This lecture follows a nanobody (VHH) designed against the UPF0122 protein MPN_424 from Mycoplasmoides pneumoniae. Residues are numbered sequentially along each chain shown.

Target sequence: MNQTKLNQRLKQQQLFDIYGELLTKRQACYFNEYINLDLSMQEIADKYQVKKSSIHQHIKTCNLIFNRFEAKLQLFKKQQLRLKLYEKITDPQLREQLIKLR
Starting nanobody, the first reference: QVQLQESGGGLVQPGGSLRLSCAASGLTDNTYVMGWFRQAPGKEREFVAMINRVLGITDYADSVKGRFTISRDNGKNTVYLQMDSLKPEDTAVYYCAAAEGYGLYARLEDDYDSWGQGTQVTVSS

Backbone model:
Amino acid sequence: MNQTKLNQRLKQQQLFDIYGELLTKRQACYFNEYINLDLSMQEIADKYQVKKSSIHQHIKTCNLIFNRFEAKLQLFKKQQLRLKLYEKITDPQLREQLIKLR
Amino acid sequence: QVQLQESGGGLVQPGGSLRLSCAASGLTDNTYVMGWFRQAPGKEREFVAMINRVLGITDYADSVKGRFTISRDNGKNTVYLQMDSLKPEDTAVYYCAAAEGYGLYARLEDDYDSWGQGTQVTVSS
Repeated sequence: MNQTKLNQRLKQQQLFDIYGELLTKRQACYFNEYINLDLSMQEIADKYQVKKSSIHQHIKTCNLIFNRFEAKLQLFKKQQLRLKLYEKITDPQLREQLIKLR
Repeated sequence: QVQLQESGGGLVQPGGSLRLSCAASGLTDNTYVMGWFRQAPGKEREFVAMINRVLGITDYADSVKGRFTISRDNGKNTVYLQMDSLKPEDTAVYYCAAAEGYGLYARLEDDYDSWGQGTQVTVSS
């Protein structure tokens, strides 16, 4: 996996952490197995006895949902900005407390 | 478990209207989404509309947008599909379905855990 694809995967994991509660049970299940558990789409399709194209469409739908809600809410962008500000905090206990709030 | 019963299908002329009902029983607190799919002869089952029962958020297939309206009955586990300006292309068996999870968008058949038996809608001149 090249560096660009690794970075895209990390962003998808972070978006899933933020917006995953907006998904159906099936969408969340398939996306988690694909992005966090690193199963191939074919492996997921075999596990749930569905077509690979169905898994592909579910992953695409999840990314569409994440992109639509990020365009409106910018929770990912705001989190990235907060993390940059936290780097300037010299008190390690305060920094750790702020990171836990997310 | 979740049981779904459709009603309201029938024969109508082009330009006519029908209202489908889906009565649900056994819904869990996590069953937020109900929807309608349809299957025409020789075709795959396709998405028509969905509603998130808690938030009232809806979504529609492009082919029915502006003609069909999905709604819910307050205080009842019943979902409706009002179908106006019906076309022969709308002829199909219409299925009610339900899905677990918050589900703001649920257009794929595999999103849905429970299905009704279907009701026939025929639009013919």

Every structure and every change in binding described here is a computer model's prediction; none of it is a measurement.

## Variant 1: A106D/L108E/Y112F

Evaluated A106D/L108E/Y112F. This binder is predicted to bind more weakly than the reference, which stays as it is. All three positions lie in CDR3. In the reference, the binder's Leu108 rests on the target's Gln57 and His58, Ala106 sits lightly by Thr24 and Gln27, and Tyr112 has no steady contact. The model cannot place the variant reliably, so its new contacts are unknown. Putting a charge where Leu108 offers a greasy surface may contribute, but the three mutations cannot be separated.

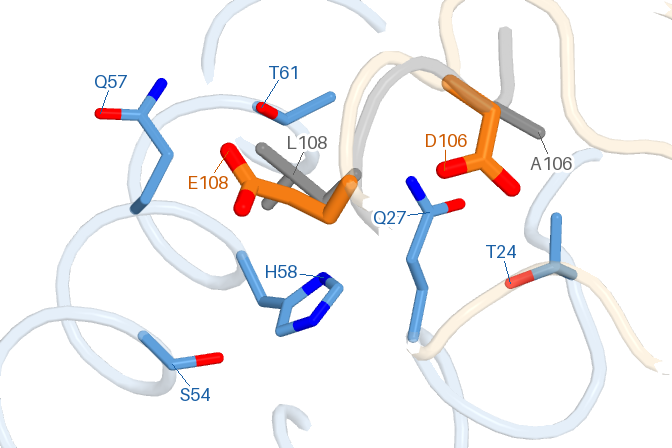
Close-up of L108E and A106D near target residues Thr24, Gln27, Ser54, Gln57, His58 and Thr61, with the old side chains gray, the new ones orange and the target blue. Each close-up shows one of several predicted models, with close polar atoms joined by dashes; the description keeps to bonds found in a majority of the models.

## Variant 2: Y105A

Y105A appears inconsequential for predicted binding, and the reference is kept. The binder's Tyr105, in CDR3, bonds through its backbone to the target's Gln27, while its side chain packs against Ile65 and Arg68 and hydrogen-bonds to Arg68. Alanine removes nearly all of that side chain. The variant has no trustworthy pose, so the contacts do not explain why the loss seems to cost nothing here.

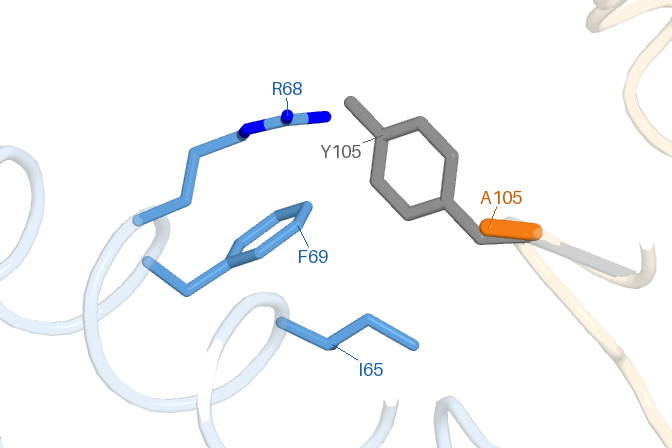
Close-up of Y105A with target residues Ile65, Arg68 and Phe69.

## Variant 3: G101F

Result for G101F. Predicted outcome: loss of affinity. The reference is unchanged. Gly101 is a CDR3 residue that makes only light contact with the target's Leu23, Thr24 and Lys25. Phenylalanine adds a large aromatic ring at a position that had no side chain. The likely problem is bulk in a close-fitting spot, though the model gives no dependable pose to confirm it.

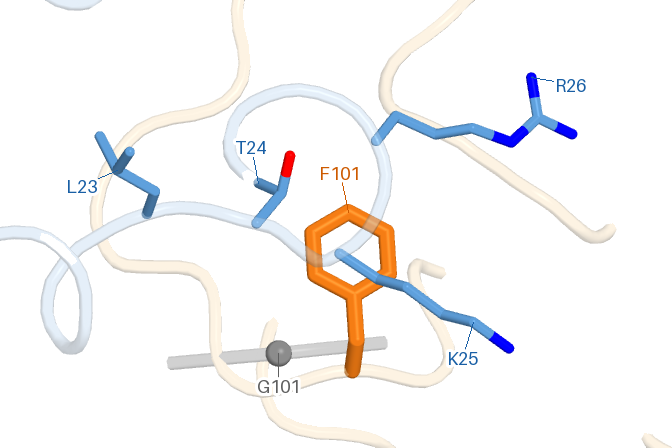
Close-up of G101F, with the variant laid onto the earlier design's pose, near target residues Leu23, Thr24, Lys25 and Arg26.

## Variant 4: L104I

Evaluated L104I. This binder is predicted to bind more strongly than the reference and replaces it, so Ile104 is carried forward. Leu104 in CDR3 pairs backbone to backbone with the target's Leu22 and packs on Leu22 and Phe69. Isoleucine keeps all of this and adds Ile65. Elsewhere, the binder's Tyr105 gains packing on Thr61, while Glu100 loses a backbone bond to Lys25, Asp110 a hydrogen bond to Ser54, and Asp113 its salt bridge with Arg26. The branched side chain probably suits this greasy patch of the target well enough to outweigh those losses.

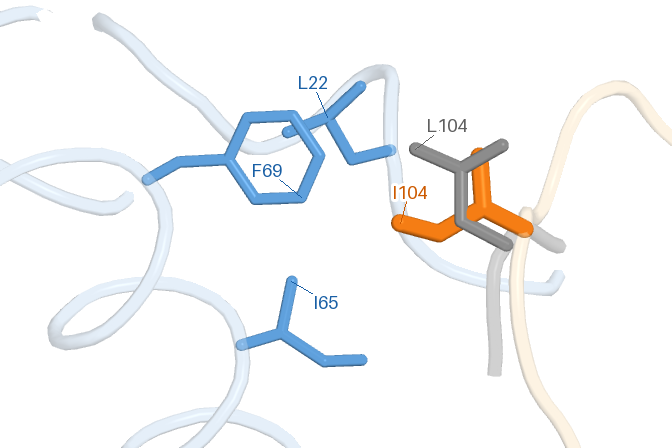
Close-up of L104I with target residues Leu22, Ile65 and Phe69.

## Variant 5: Y32N/Y102F/D111S

Y32N/Y102F/D111S appears beneficial to predicted binding. It becomes the reference, and all three mutations are carried forward. Residue 32, in CDR1, has no steady target contact before or after. In CDR3, Tyr102 only grazes the target's Glu21 and Leu22, whereas Phe102 forms a backbone pair with Leu23. Asp111 hydrogen-bonds to Thr24 and His58 and packs on Thr24 and Gln27; Ser111 instead concentrates on His58, bonding through both backbone and side chain.

Around them, Ala99 now packs on Thr24, and Glu100 and Gly103 gain backbone pairs with Lys25 and Leu22, while Asp110 loses hydrogen bonds to Tyr30 and His58. The added backbone pairing plausibly helps, but no single mutation can claim the gain.

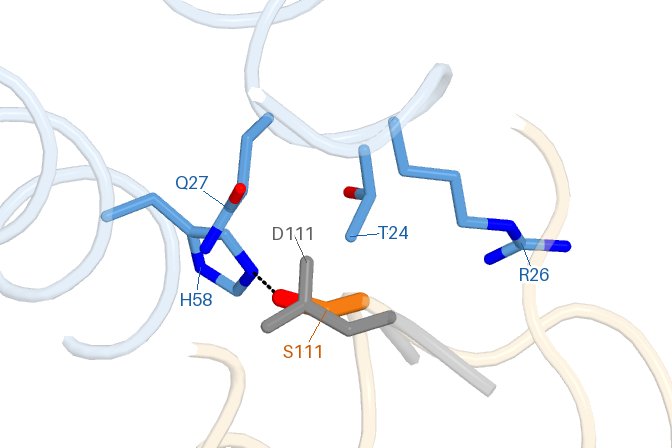
Close-up of D111S with target residues Thr24, Arg26, Gln27 and His58.

## Variant 6: Y105F/D110G/S111P

Result for Y105F/D110G/S111P. Predicted outcome: large loss of affinity. The reference stays. In CDR3, Tyr105 bonds through its backbone to the target's Gln27 and packs on Ile65. Asp110 makes a backbone bond to Tyr30, packs on Val50 and hydrogen-bonds to Ser54, and Ser111 holds His58. Glycine and proline cannot supply the polar side chains that Asp110 and Ser111 provide, which is a likely part of the loss. The mutations come together, however, and the variant has no reliable pose.

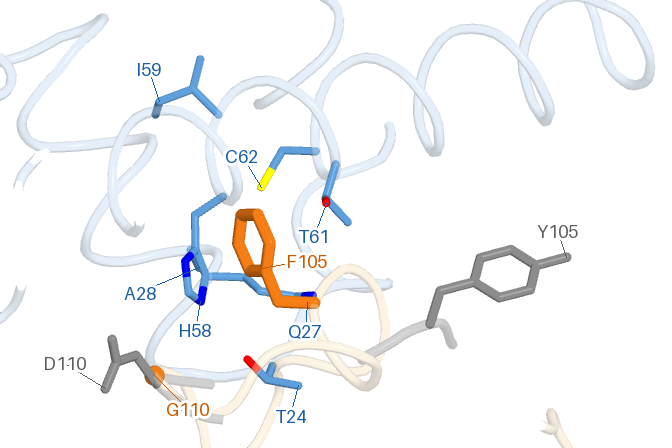
Close-up of Y105F and D110G, with the variant laid onto the earlier design's pose, near target residues Thr24, Gln27, Ala28, His58, Ile59, Thr61 and Cys62.

## Variant 7: G103P

Evaluated G103P. This binder is predicted to bind far more weakly than the reference, which is retained. Gly103 sits in the middle of CDR3 and pairs backbone to backbone with the target's Leu22. With proline, the model places the whole binder differently, and residue 103 now only brushes Gln14 and Asp17. A rigid ring in place of flexible glycine probably does not allow the original backbone pairing.

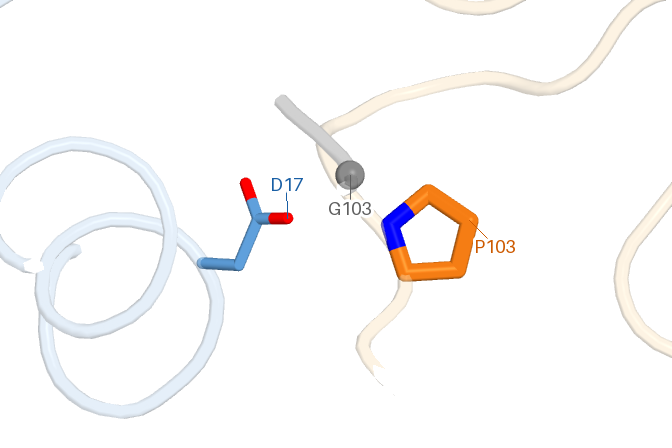
Close-up of G103P, with the old binder laid onto the new pose, near target residue Asp17.

## Variant 8: E100Y/G101T/D110T

E100Y/G101T/D110T appears strongly detrimental to predicted binding, so the reference holds. Glu100, in CDR3, pairs with the backbone of the target's Lys25, packs on it and forms a salt bridge with it. Gly101 lightly touches Leu23, Thr24 and Lys25, and Asp110 reaches Tyr30, Val50 and Ser54. Tyrosine has no negative charge to offer Lys25, so losing that salt bridge is one likely cost. No confident placement exists for the variant, and the three effects remain entangled.

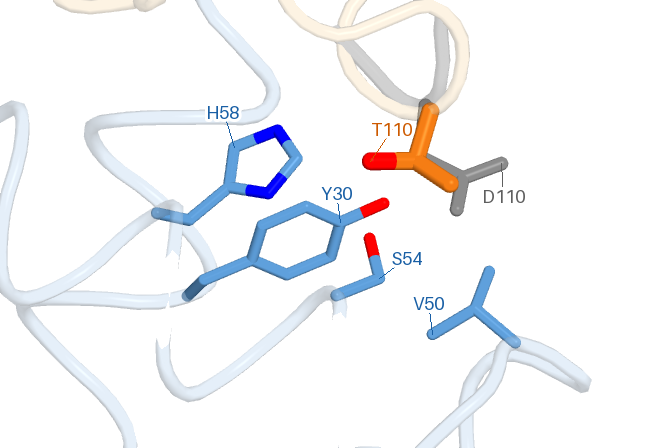
Close-up of D110T, with the variant laid onto the earlier design's pose, near target residues Tyr30, Val50, Ser54 and His58.

## Variant 9: A106S

Result for A106S. Predicted outcome: large loss of affinity. The reference does not change. Ala106, in CDR3, lies lightly beside the target's Thr24 and Gln27, and Ser106 does exactly the same. The differences appear at its neighbors: Phe102 loses its backbone pair with Leu23, Ser111 loses its backbone bond to His58, and Asp110 gains packing on His58. Serine is only slightly larger and more polar than alanine, so the contacts account for the size of this drop only in part.

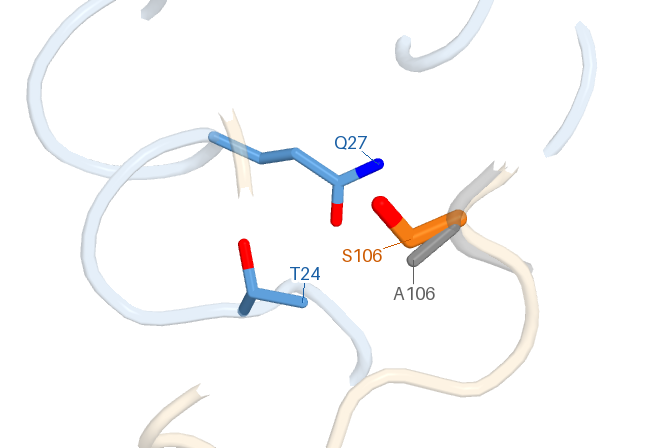
Close-up of A106S with target residues Thr24 and Gln27.

## Variant 10: Y112F

Evaluated Y112F. This binder is predicted to bind much more weakly than the reference, which is kept. Tyr112, late in CDR3, just touches the target's Arg26, and so does Phe112. The mutation removes only a hydroxyl group, yet Asp110 loses its backbone bond to Tyr30 and Ser111 its backbone bond to His58. The hydroxyl may help hold the loop in shape, but that is a guess, since direct contact with the target hardly changes.

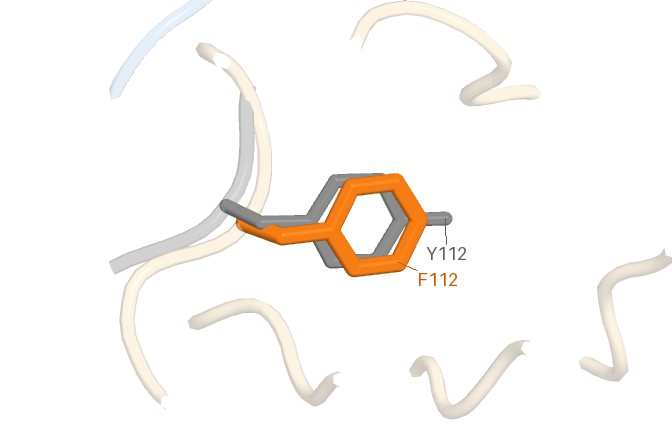
Close-up of Y112F, where no target residue is close enough to be drawn.

## Variant 11: I104V/D110Y/D113L

I104V/D110Y/D113L appears strongly detrimental to predicted binding, and the reference stands. In CDR3, Ile104 pairs with the backbone of the target's Leu22 and packs on Leu22 and Phe69. Asp110 contacts Tyr30, Val50 and Ser54, while Asp113 packs on Arg26 and forms a salt bridge with it. Leucine cannot pair with Arg26 through charge, which probably hurts. Valine is also smaller than isoleucine, and with no reliable pose the shares cannot be divided.

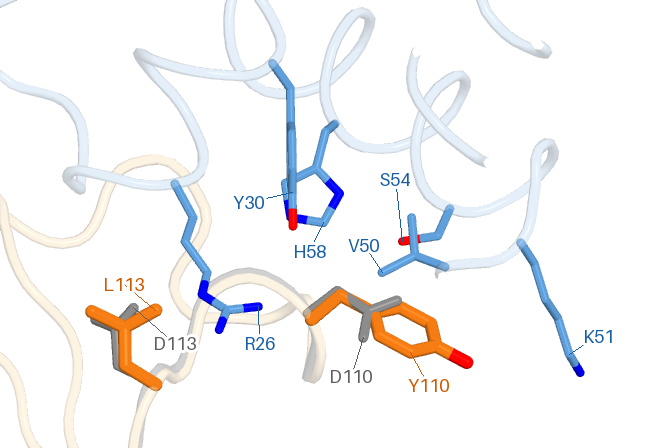
Close-up of D110Y and D113L, with the variant laid onto the earlier design's pose, near target residues Arg26, Tyr30, Val50, Lys51, Ser54 and His58.

## Variant 12: N30D

Result for N30D. Predicted outcome: gain of affinity. This variant becomes the reference, and Asp30 is carried forward. Residue 30 is in CDR1 and has no steady contact with the target, either as asparagine or as aspartate. The contacts therefore do not explain the gain. The mutation adds a negative charge, and the target is rich in lysine and arginine, so a weak attraction at a distance is possible but unproven.

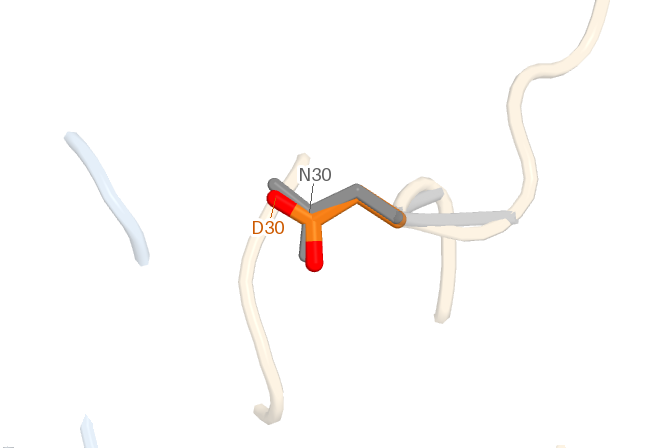
Close-up of N30D, where no target residue is close enough to be drawn.

## Variant 13: V33S/Y105F/D113Y

Evaluated V33S/Y105F/D113Y. This binder is predicted to bind far more weakly than the reference, which remains in place. Val33, in CDR1, loses its light touch on the target's Thr24 when it becomes serine. In CDR3, Phe105 keeps the backbone bond to Gln27 and the packing on Ile65 but trades Thr61 for Arg68. Tyr113 merely grazes Arg26, where Asp113 had a salt bridge. Asp110 loses its backbone bond to Tyr30 while gaining packing on His58, and Ser111 loses both bonds to His58. The missing charge opposite Arg26 is a plausible contributor, though not an isolated one.

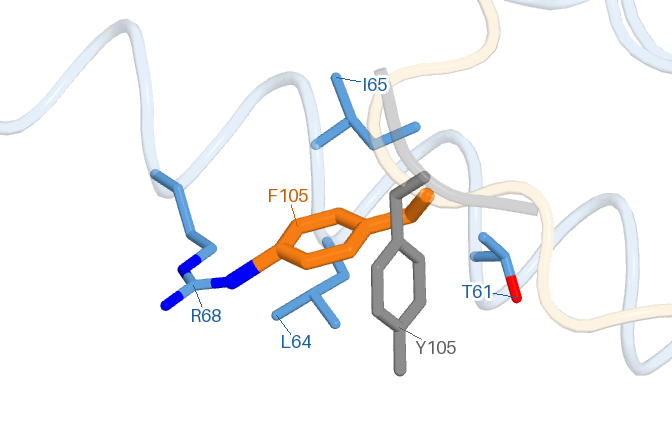
Close-up of Y105F with target residues Thr61, Leu64, Ile65 and Arg68.

## Variant 14: D59Y

D59Y appears strongly detrimental to predicted binding, leaving the reference as it was. Asp59 belongs to CDR2 and has no steady contact with the target. Tyrosine replaces a small, charged side chain with a large aromatic one, and the model finds no dependable pose for the result. Nothing in the contacts explains the drop. The change in size or charge may matter indirectly.

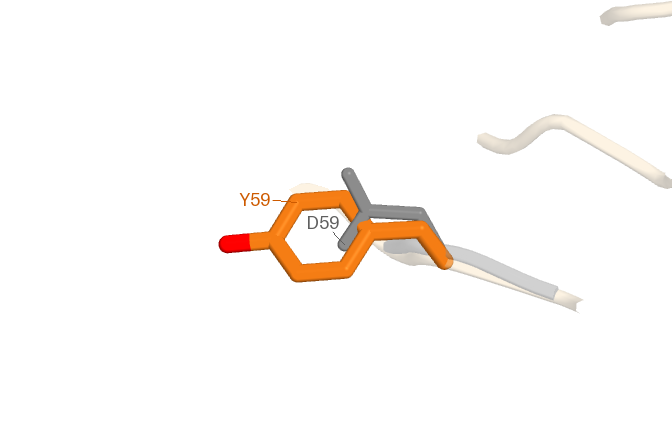
Close-up of D59Y, with the variant laid onto the earlier design's pose, where no target residue is close enough to be drawn.

## Variant 15: Y105A

Result for Y105A, now tested in the newer reference. Predicted outcome: large loss of affinity. The reference is kept. Ala105 retains the backbone bond to the target's Gln27 and some packing on Ile65, but contact with Thr61 disappears, and Ser111 loses its backbone bond to His58. Losing the broad aromatic surface is a likely cause. The same mutation looks neutral in the starting design, so the value of this side chain seems to depend on the residues around it.

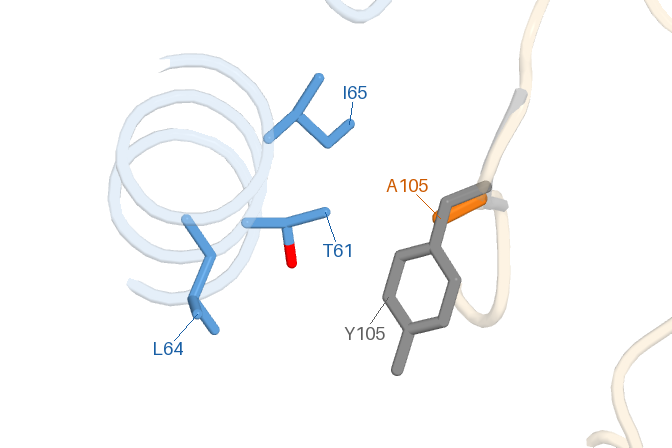
Close-up of Y105A with target residues Thr61, Leu64 and Ile65.

## Variant 16: G103A

Evaluated G103A. This binder is predicted to bind much more weakly than the reference, which is unchanged. Alanine at this CDR3 position packs on the target's Leu23 and Thr24, but the backbone pair between residue 103 and Leu22 is gone, as is the one between Ile104 and Leu22. Even a single methyl group seems to be too much here, and the new packing does not make up for the lost pairing.

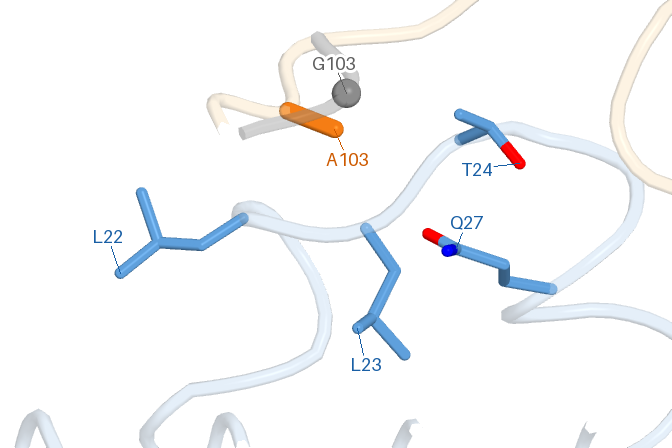
Close-up of G103A with target residues Leu22, Leu23, Thr24 and Gln27.

## Variant 17: R107P

R107P appears beneficial to predicted binding. It becomes the reference, with Pro107 carried forward. Arg107, in CDR3, has no steady contact with the target, whereas Pro107 packs on Thr61. A compact, nonpolar ring probably settles against this surface better than a long, charged chain that finds no partner.

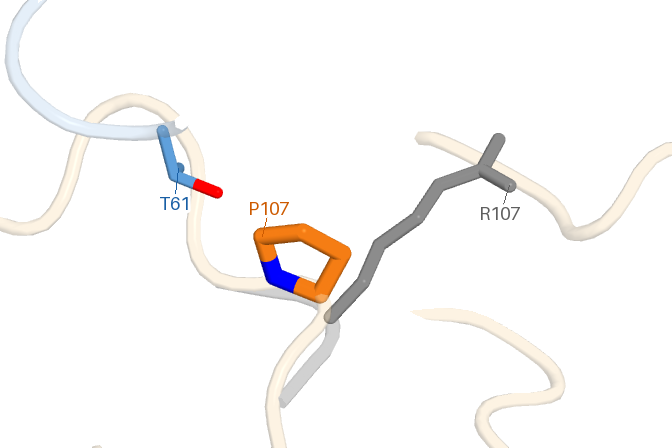
Close-up of R107P with target residue Thr61.

## Variant 18: G103E

Result for G103E. Predicted outcome: large loss of affinity. The reference stays. Gly103 now pairs backbone to backbone with both Leu22 and Leu23 of the target. Glutamate brings size and charge to this tight position, and the model no longer gives a trustworthy pose. Bulk is the likeliest objection, in keeping with the results for proline and alanine at the same position.

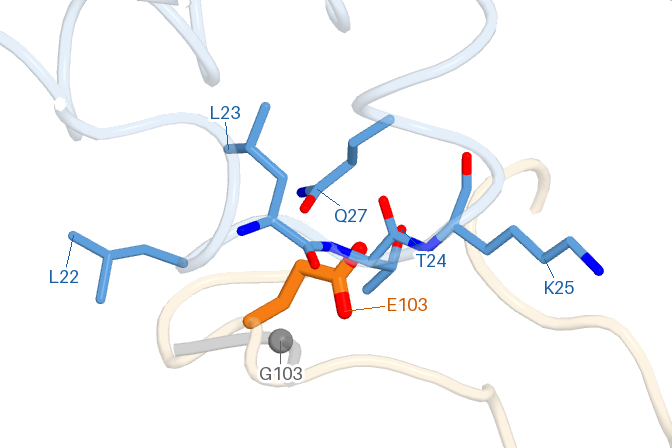
Close-up of G103E, with the variant laid onto the earlier design's pose, near target residues Leu22, Leu23, Thr24, Lys25 and Gln27.

## Variant 19: N32K/F102Y/S111D

Evaluated N32K/F102Y/S111D. This binder is predicted to bind far more weakly than the reference, which is retained. Lys32, in CDR1, makes no steady contact, like Asn32 before it. Tyr102 keeps the packing on the target's Leu22 and the backbone pair with Leu23. Asp111 hydrogen-bonds to Thr24 and His58 and packs on Thr24 and Gln27, but the backbone bond of Ser111 to His58 is lost. Ala99 also leaves Thr24, and Asp110 loses Tyr30 and Val50. The weaker hold by neighboring residues may explain part of the drop, but the three mutations cannot be told apart.

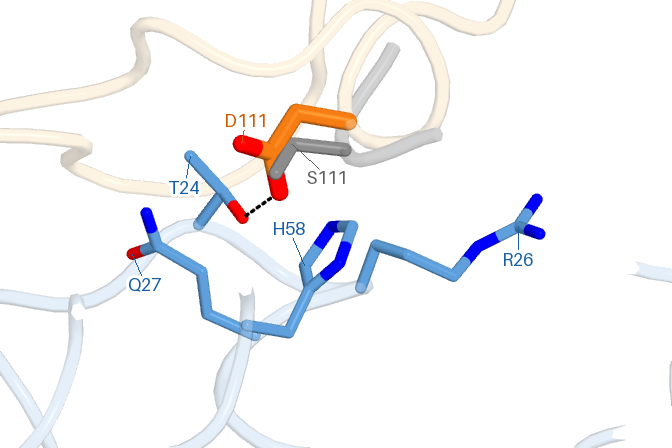
Close-up of S111D with target residues Thr24, Arg26, Gln27 and His58.

## The final design

The best design overall is the reference that R107P created. It differs from the start by N30D, Y32N, Y102F, L104I, R107P and D111S, and it is predicted to bind far more strongly than the starting nanobody.

Final nanobody: QVQLQESGGGLVQPGGSLRLSCAASGLTDDTNVMGWFRQAPGKEREFVAMINRVLGITDYADSVKGRFTISRDNGKNTVYLQMDSLKPEDTAVYYCAAAEGFGIYAPLEDSYDSWGQGTQVTVSS

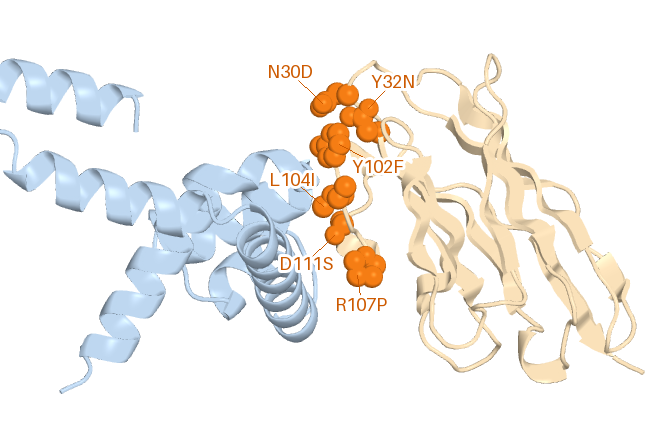
The whole final complex, with the target pale blue, the binder pale orange and the side chains that differ from the start shown as orange spheres.

## What this target wants from a binder

The predictions favor a CDR3 that lies along the target's Leu22 to Gln27 stretch and pairs with it through the backbone. Gly103 is central: proline, alanine and glutamate each bring a large predicted loss on their own, so this position should stay glycine. Gly101 also looks poorly suited to bulk, since phenylalanine alone weakens predicted binding.

Next to this stretch, the target offers a greasy patch of Leu22, Ile65 and Phe69. Isoleucine at 104 suits it better than leucine, and an aromatic residue at 105 is worth keeping in the final context, even though alanine is neutral in the starting one. Proline at 107 adds contact with Thr61. Leu108 covers Gln57 and His58, and a charge there is best avoided, although that was tested only alongside other mutations.

The target's basic residues call for acids: Glu100 opposite Lys25 and Asp113 opposite Arg26. Asp110 serves Tyr30, Val50 and Ser54. Replacements at these three positions appear only in combinations that lose, so their individual weight is uncertain. Serine at 111 and phenylalanine at 102 likewise arrive as part of a winning group and have no separate proof.

Finally, residues with little or no contact still deserve care. Ala106, Tyr112 and Asp59 each tolerate their single replacement badly in the improved designs, while aspartate at 30 helps without touching the target. The contacts do not fully explain these effects, so such positions are better tested than assumed to be free.